# Shaping a minibinder around a tryptophan

A tryptophan near the end of the target chain stood out at this site, its broad ring beginning a short helix rich in aromatic and leucine side chains. The target was a thioredoxin domain-containing protein from Alphaproteobacteria, and the binder was a 94-residue minibinder. All structures and binding effects described here were predicted by computer, and none was measured in a laboratory.

Target sequence: MRRRAFIGLLAAALPLAAARAADQVWHDVDVTGTSPSLDFVMQGTPFGQTRTQFDYRGFVTMMYLGYTFCPDVCPLTMQNVAAALAKTGKAAKHIRFLFVTVDPNRDTIPVLKAYVAGFGPEFVGLRGTPDQLAALAKRFHLAYSVSPSSDPAKYEVTHSSAIYVFDRVGNARLLVPSMASQKPDIDGLAADLVRLTTERPEGWFGWLRSLV

Starting binder: SLDDFSPDQREVLRRVAAAAAGPDGRRLLLQILIVAARLGLLSPRQKRRLRDALSPEDYREYRERVAPSDDPDPRGDFEAAGDVLIDLYAAVRQ

That tryptophan was the target's W204, followed in its helix by F205, W207 and L208. Each design mutated the running best, initially the starting binder, and was compared with it.

## The target's aromatic helix

Design 1 combined Q9->D, R15->A, V35->A and D77->S. In binder helix 1, Q9 had rested on target F205, and R15 had hydrogen-bonded to the backbone of target V212. V35, in helix 2, had touched target R57 and W207, while loop residue D77 had grazed target W204. The design came out behind in the prediction and was dropped. Its placement on the target was too uncertain to reveal new contacts, and no single mutation could be blamed.

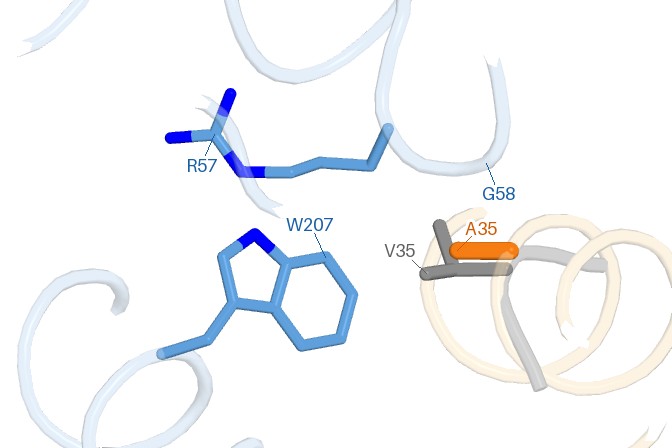
V35->A beside target R57, G58 and W207, with the old side chain gray, the new one orange and target residues blue. Each close-up shows one of several predicted models, with close polar atoms joined by dashes; some don't hold up in repeat predictions, and the text doesn't count them.

Design 2 made only Q9->M, again replacing the glutamine against target F205. It too finished behind in the prediction, without a reliable pose. Methionine often suits an aromatic neighbor, so the result suggested that glutamine's polar amide mattered, although the contacts did not show how.

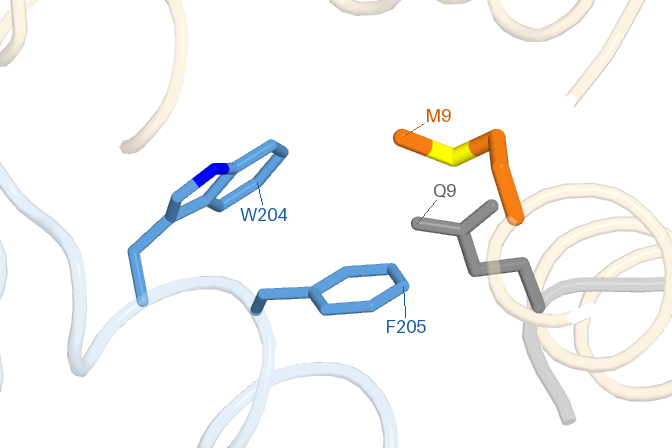
Q9->M near target W204 and F205.

Design 3 introduced F78->Q in a binder loop, where phenylalanine had lain against target W204. The prediction put it far ahead, and it became the running best. Q78 still touched W204, reached target G203 and formed hydrogen bonds with W204, including one to its backbone. The backbone of binder L41 also gained a hydrogen bond to W204. The first turn of a helix exposes unpaired backbone groups, which an amide could probably satisfy where a phenyl ring could not.

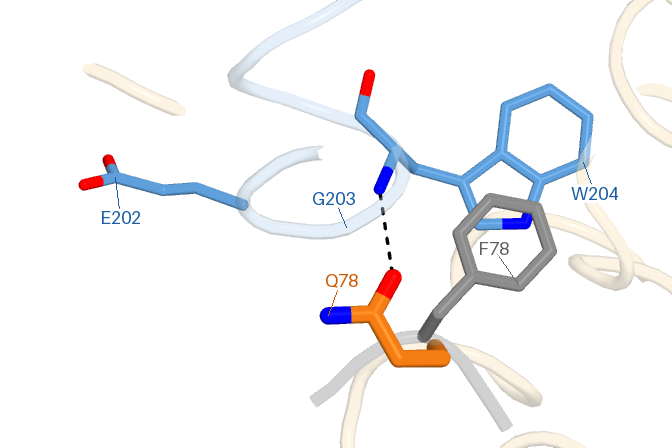
F78->Q with target E202, G203 and W204.

## The binder loops and helix 5

Design 4 brought together D8->W, L41->F, L42->R and D71->Y. D8, in helix 1, had brushed target R209. Among the binder's loop residues, L41 had contacted target G203 and W204, L42 had touched W204, and D71 had formed salt bridges with target R168 and R200. This set came out behind in the prediction and was discarded.

W8 spread over target F205, G206 and R209, and Y71 traded the salt bridges for hydrogen bonds to target R168, T197 and E199. R42 found no lasting partner. Both F41 and Q78 lacked the earlier hydrogen bonds from their backbones to W204, a loss that may have outweighed the added packing.

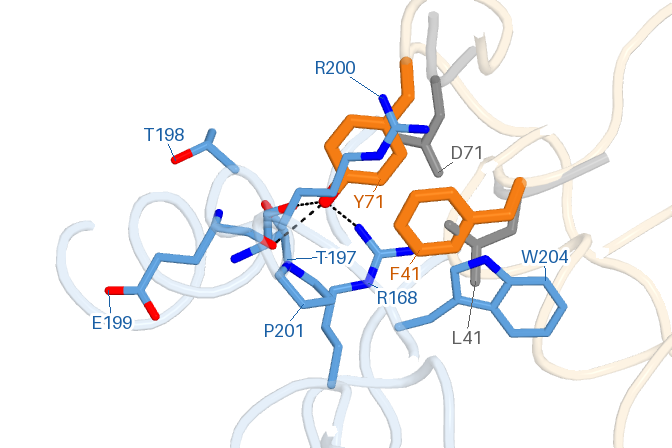
D71->Y and L41->F among target R168, T197, T198, E199, R200, P201 and W204.

Design 5 carried L42->S, R65->S, P68->I and D73->E. L42 had leaned on target W204, and R65, in helix 4, had paired with target D55. In the loop beyond, the backbone of P68 had hydrogen-bonded to target K93, while D73 had no regular contact. The design came out ahead in the prediction, and all four mutations entered the running best. Yet S42 only skimmed W204, I68 only skimmed target K93 and H94, and S65 and E73 held no stable contacts. The contacts did not explain the gain.

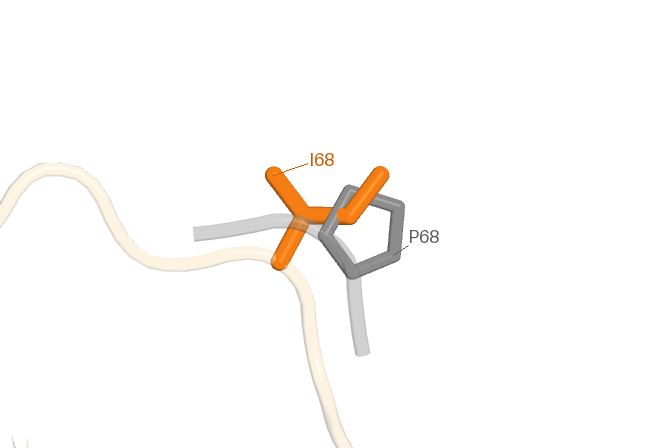
P68->I, with the old binder laid onto the new pose and no target residue close enough to draw.

Design 6 made A81->R in helix 5, where alanine had sat against target W204 and F205. It landed far behind in the prediction and was set aside. R81 touched the same rings, but binder D71 and P72 lost their packing on target R200. A long, charged side chain probably fitted poorly in a nonpolar spot that had suited a methyl group.

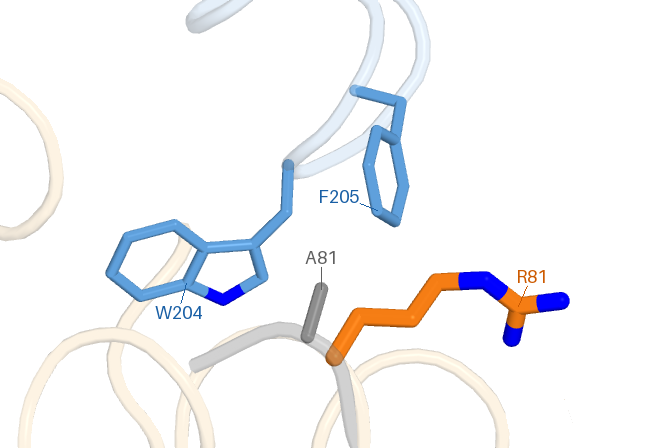
A81->R against target W204 and F205.

Design 7 made E79->Q, also in helix 5, at a residue only marginally in touch with target W204. It came out about level in the prediction, so the running best stood. Q79 was just as peripheral, which suggested that the charge mattered little there.

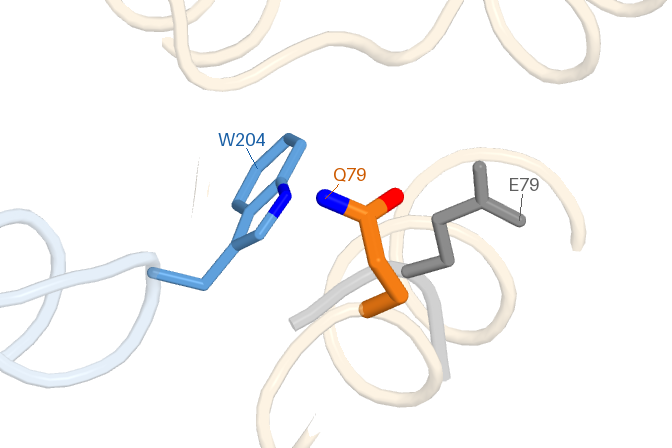
E79->Q near target W204.

## Binder helix 2 and its neighbors

Design 8 paired Q31->V with L39->Y, both in helix 2. Q31 had touched target F54. L39 had nestled among target G58, R168, P201 and W207, with its backbone hydrogen-bonded to target R200. The pair fell far behind in the prediction and was not kept. V31 lost touch with the target, while Y39 kept leucine's neighbors but lacked that hydrogen bond. Binder D71 also lost its salt bridge to R168. Either a shorter residue at 31 or a bulkier one at 39 could have contributed.

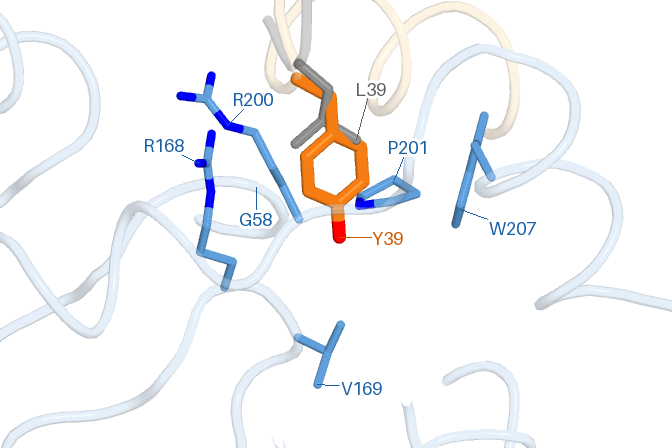
L39->Y among target G58, R168, V169, R200, P201 and W207.

Design 9 combined Q9->E, R38->A, P72->D and Q78->S. On the target, Q9 had touched F205, P72 had touched R200, and Q78 had touched G203. R38, in helix 2, had hydrogen-bonded to the backbone of target D55 and R57 while lying over G58 and F59. The prediction left this design far behind, and it was dropped. No dependable pose emerged. Alanine could not supply arginine's side-chain hydrogen bonds, a plausible cost, but Q9 had changed too, as in the earlier designs with uncertain poses.

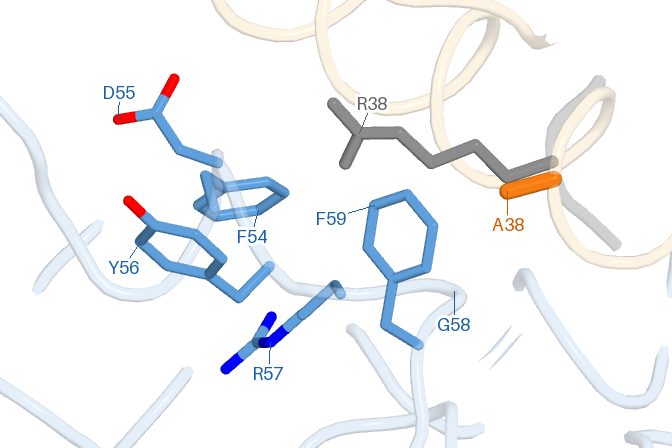
R38->A with target F54, D55, Y56, R57, G58 and F59, the variant laid onto the earlier design's pose.

Design 10 made V35->A and L85->V. V35 had contacted target R57 and W207, and L85, in helix 5, had contacted target L208. This design came out ahead in the prediction and took over as the running best. Both smaller residues kept their partners, and binder Q31 gained a hydrogen bond to target D55. Trimming may have let the helices settle more comfortably, though neither mutation was tested alone. V35->A had also appeared in design 1, a reminder that a group's outcome need not apply to each member.

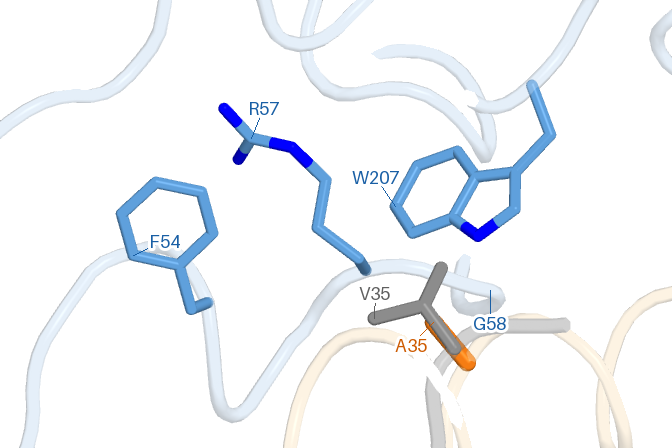
V35->A with target F54, R57, G58 and W207.

Design 11 made L39->Y alone, replacing the leucine surrounded by target G58, R168, P201 and W207. It came out behind in the prediction, and leucine stayed. Y39 retained those neighbors, added target V169 and hydrogen-bonded to the backbone of G58 and R168. The richer contacts brought no benefit, perhaps because the rigid ring fitted the pocket less well.

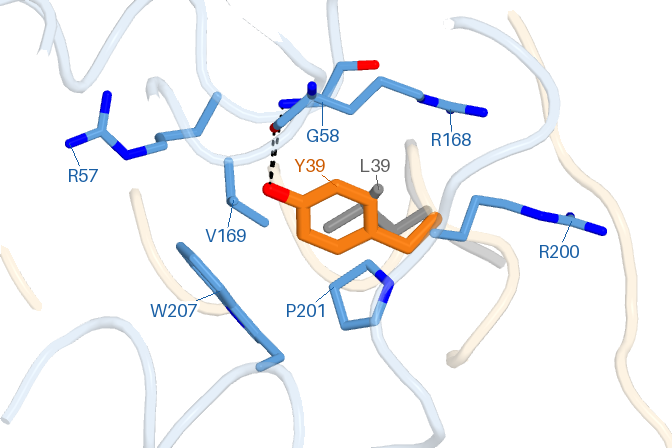
L39->Y with target R57, G58, R168, V169, R200, P201 and W207.

Design 12 joined F5->Y to L39->V. F5, in the binder's opening loop, had lain against target F205, and L39 had occupied the same pocket beside target W207. In the prediction the pair ended far behind, leaving the running best unchanged. Y5 still met F205, but V39 no longer reached target R168, and binder I32 lost its packing on W207. Valine may have underfilled the pocket, although the hydroxyl added at position 5 could have shared responsibility.

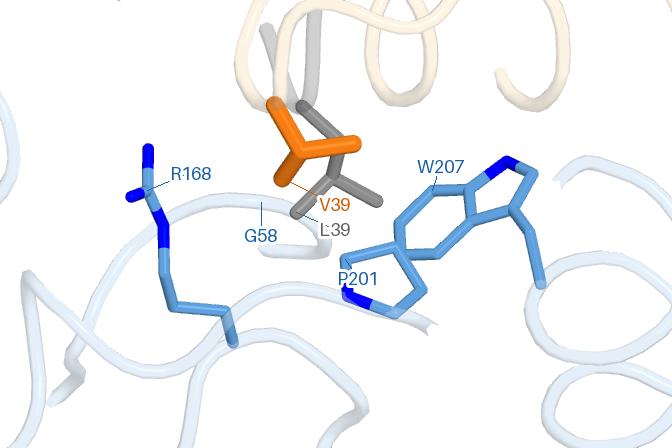
L39->V with target G58, R168, P201 and W207.

## From target F205 to the pocket beside W207

Design 13 introduced L13->F, I32->M, D71->W and E79->L. L13, in helix 1, had touched target F205. I32, in helix 2, had packed against target W207 and L211, with its backbone hydrogen-bonded to W207. D71 by then had no steady partner, and E79 had grazed target W204. The design came out far behind in the prediction and was discarded.

F13 additionally reached target L208, W71 met target T198 and R200, and L79 made no lasting contact. M32 kept the hydrogen bond but stopped packing on W207, while the backbone of binder R38 lost its bond to target R168. Added bulk may have unseated helix 2, though the cause was not isolated.

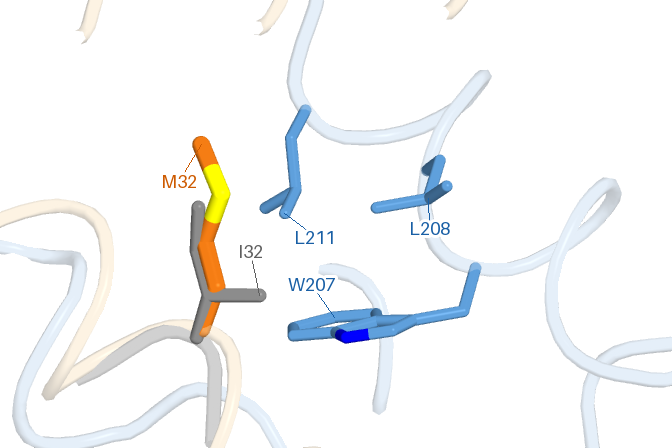
I32->M with target W207, L208 and L211.

Design 14 made F5->R and R27->N. F5 had rested on target F205, and R27, in helix 2, had formed a salt bridge with target D55 close to the like-charged target R51. The prediction placed it behind, and neither mutation was retained. R5 hardly reached F205, N27 had no regular contact, and binder Q31 lost its hydrogen bond to D55. Any relief from charge repulsion apparently failed to offset these losses.

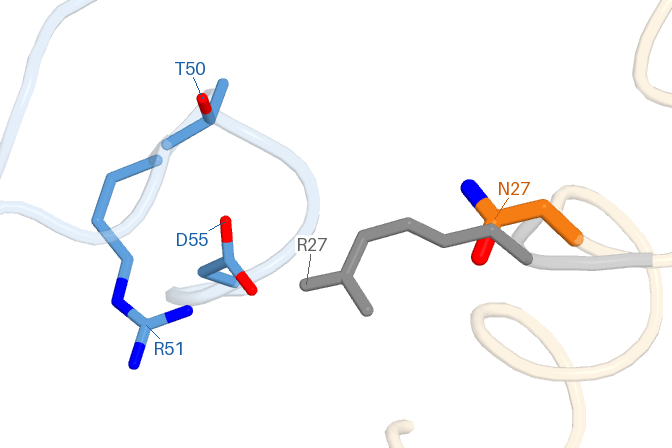
R27->N near target T50, R51 and D55.

Design 15 made L39->S at the leucine held between target G58, R168, P201 and W207. It trailed far behind in the prediction and was dropped. S39 only brushed target G58, R200 and W207, and binder I32 lost both its packing and its hydrogen bond with W207. Serine was probably too small and polar to fill the pocket and support the neighboring contacts.

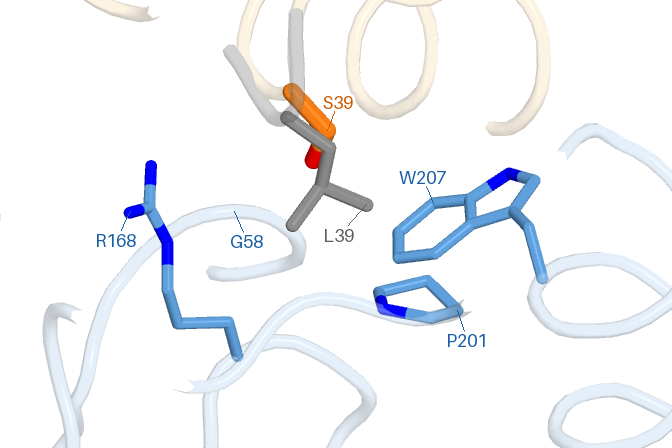
L39->S with target G58, R168, P201 and W207.

Design 16 made L39->D, replacing the same leucine beside target P201 and W207. This design also came out far behind in the prediction and was not kept. D39 formed a salt bridge with target R200 and a hydrogen bond with W207, but gave up leucine's packing, and binder A35 lost touch with target R57. The new polar bonds apparently could not replace a well-fitted nonpolar side chain.

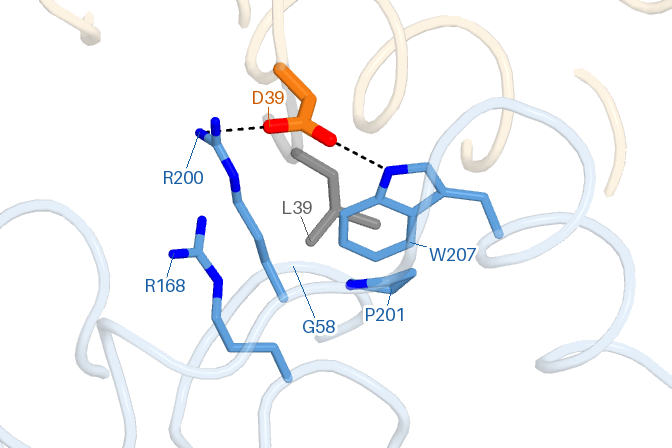
L39->D with target G58, R168, R200, P201 and W207.

## The whole interface

Design 10 was the overall best, far ahead of the starting binder in the prediction and with a confidently modelled interface. It carried V35->A, L42->S, R65->S, P68->I, D73->E, F78->Q and L85->V.

Final binder: SLDDFSPDQREVLRRVAAAAAGPDGRRLLLQILIAAARLGLSSPRQKRRLRDALSPEDYREYRESVAISDDPEPRGDQEAAGDVVIDLYAAVRQ

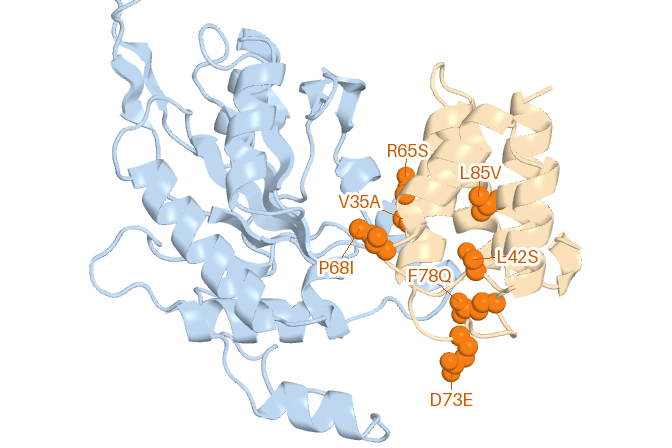
The final complex, with the target pale blue, the binder pale orange and side chains that differ from the start as orange spheres.

The predictions favored a largely nonpolar cradle for the target's aromatic helix. Binder F5, V12, L13 and A81 lay against target F205, I32 and L41 against W207, and V16 and V85 against L208. Position 39 called for leucine's medium-sized, nonpolar side chain, position 81 favored alanine over arginine, and the smaller A35 and V85 were favored as a pair.

Polar residues were favored at the margins. Glutamine at binder position 78, beside target W204, gave the clearest single gain, and glutamine was also preferred at position 9. Binder R38 bonded to the backbone of target D55 and R57, while R27 and Q31 engaged D55, though none of these three was tested alone. The predictions argued against bulky or charged side chains at position 81, against aromatic, small or acidic replacements for L39, and against adding contacts at the expense of close packing around the target's tryptophans.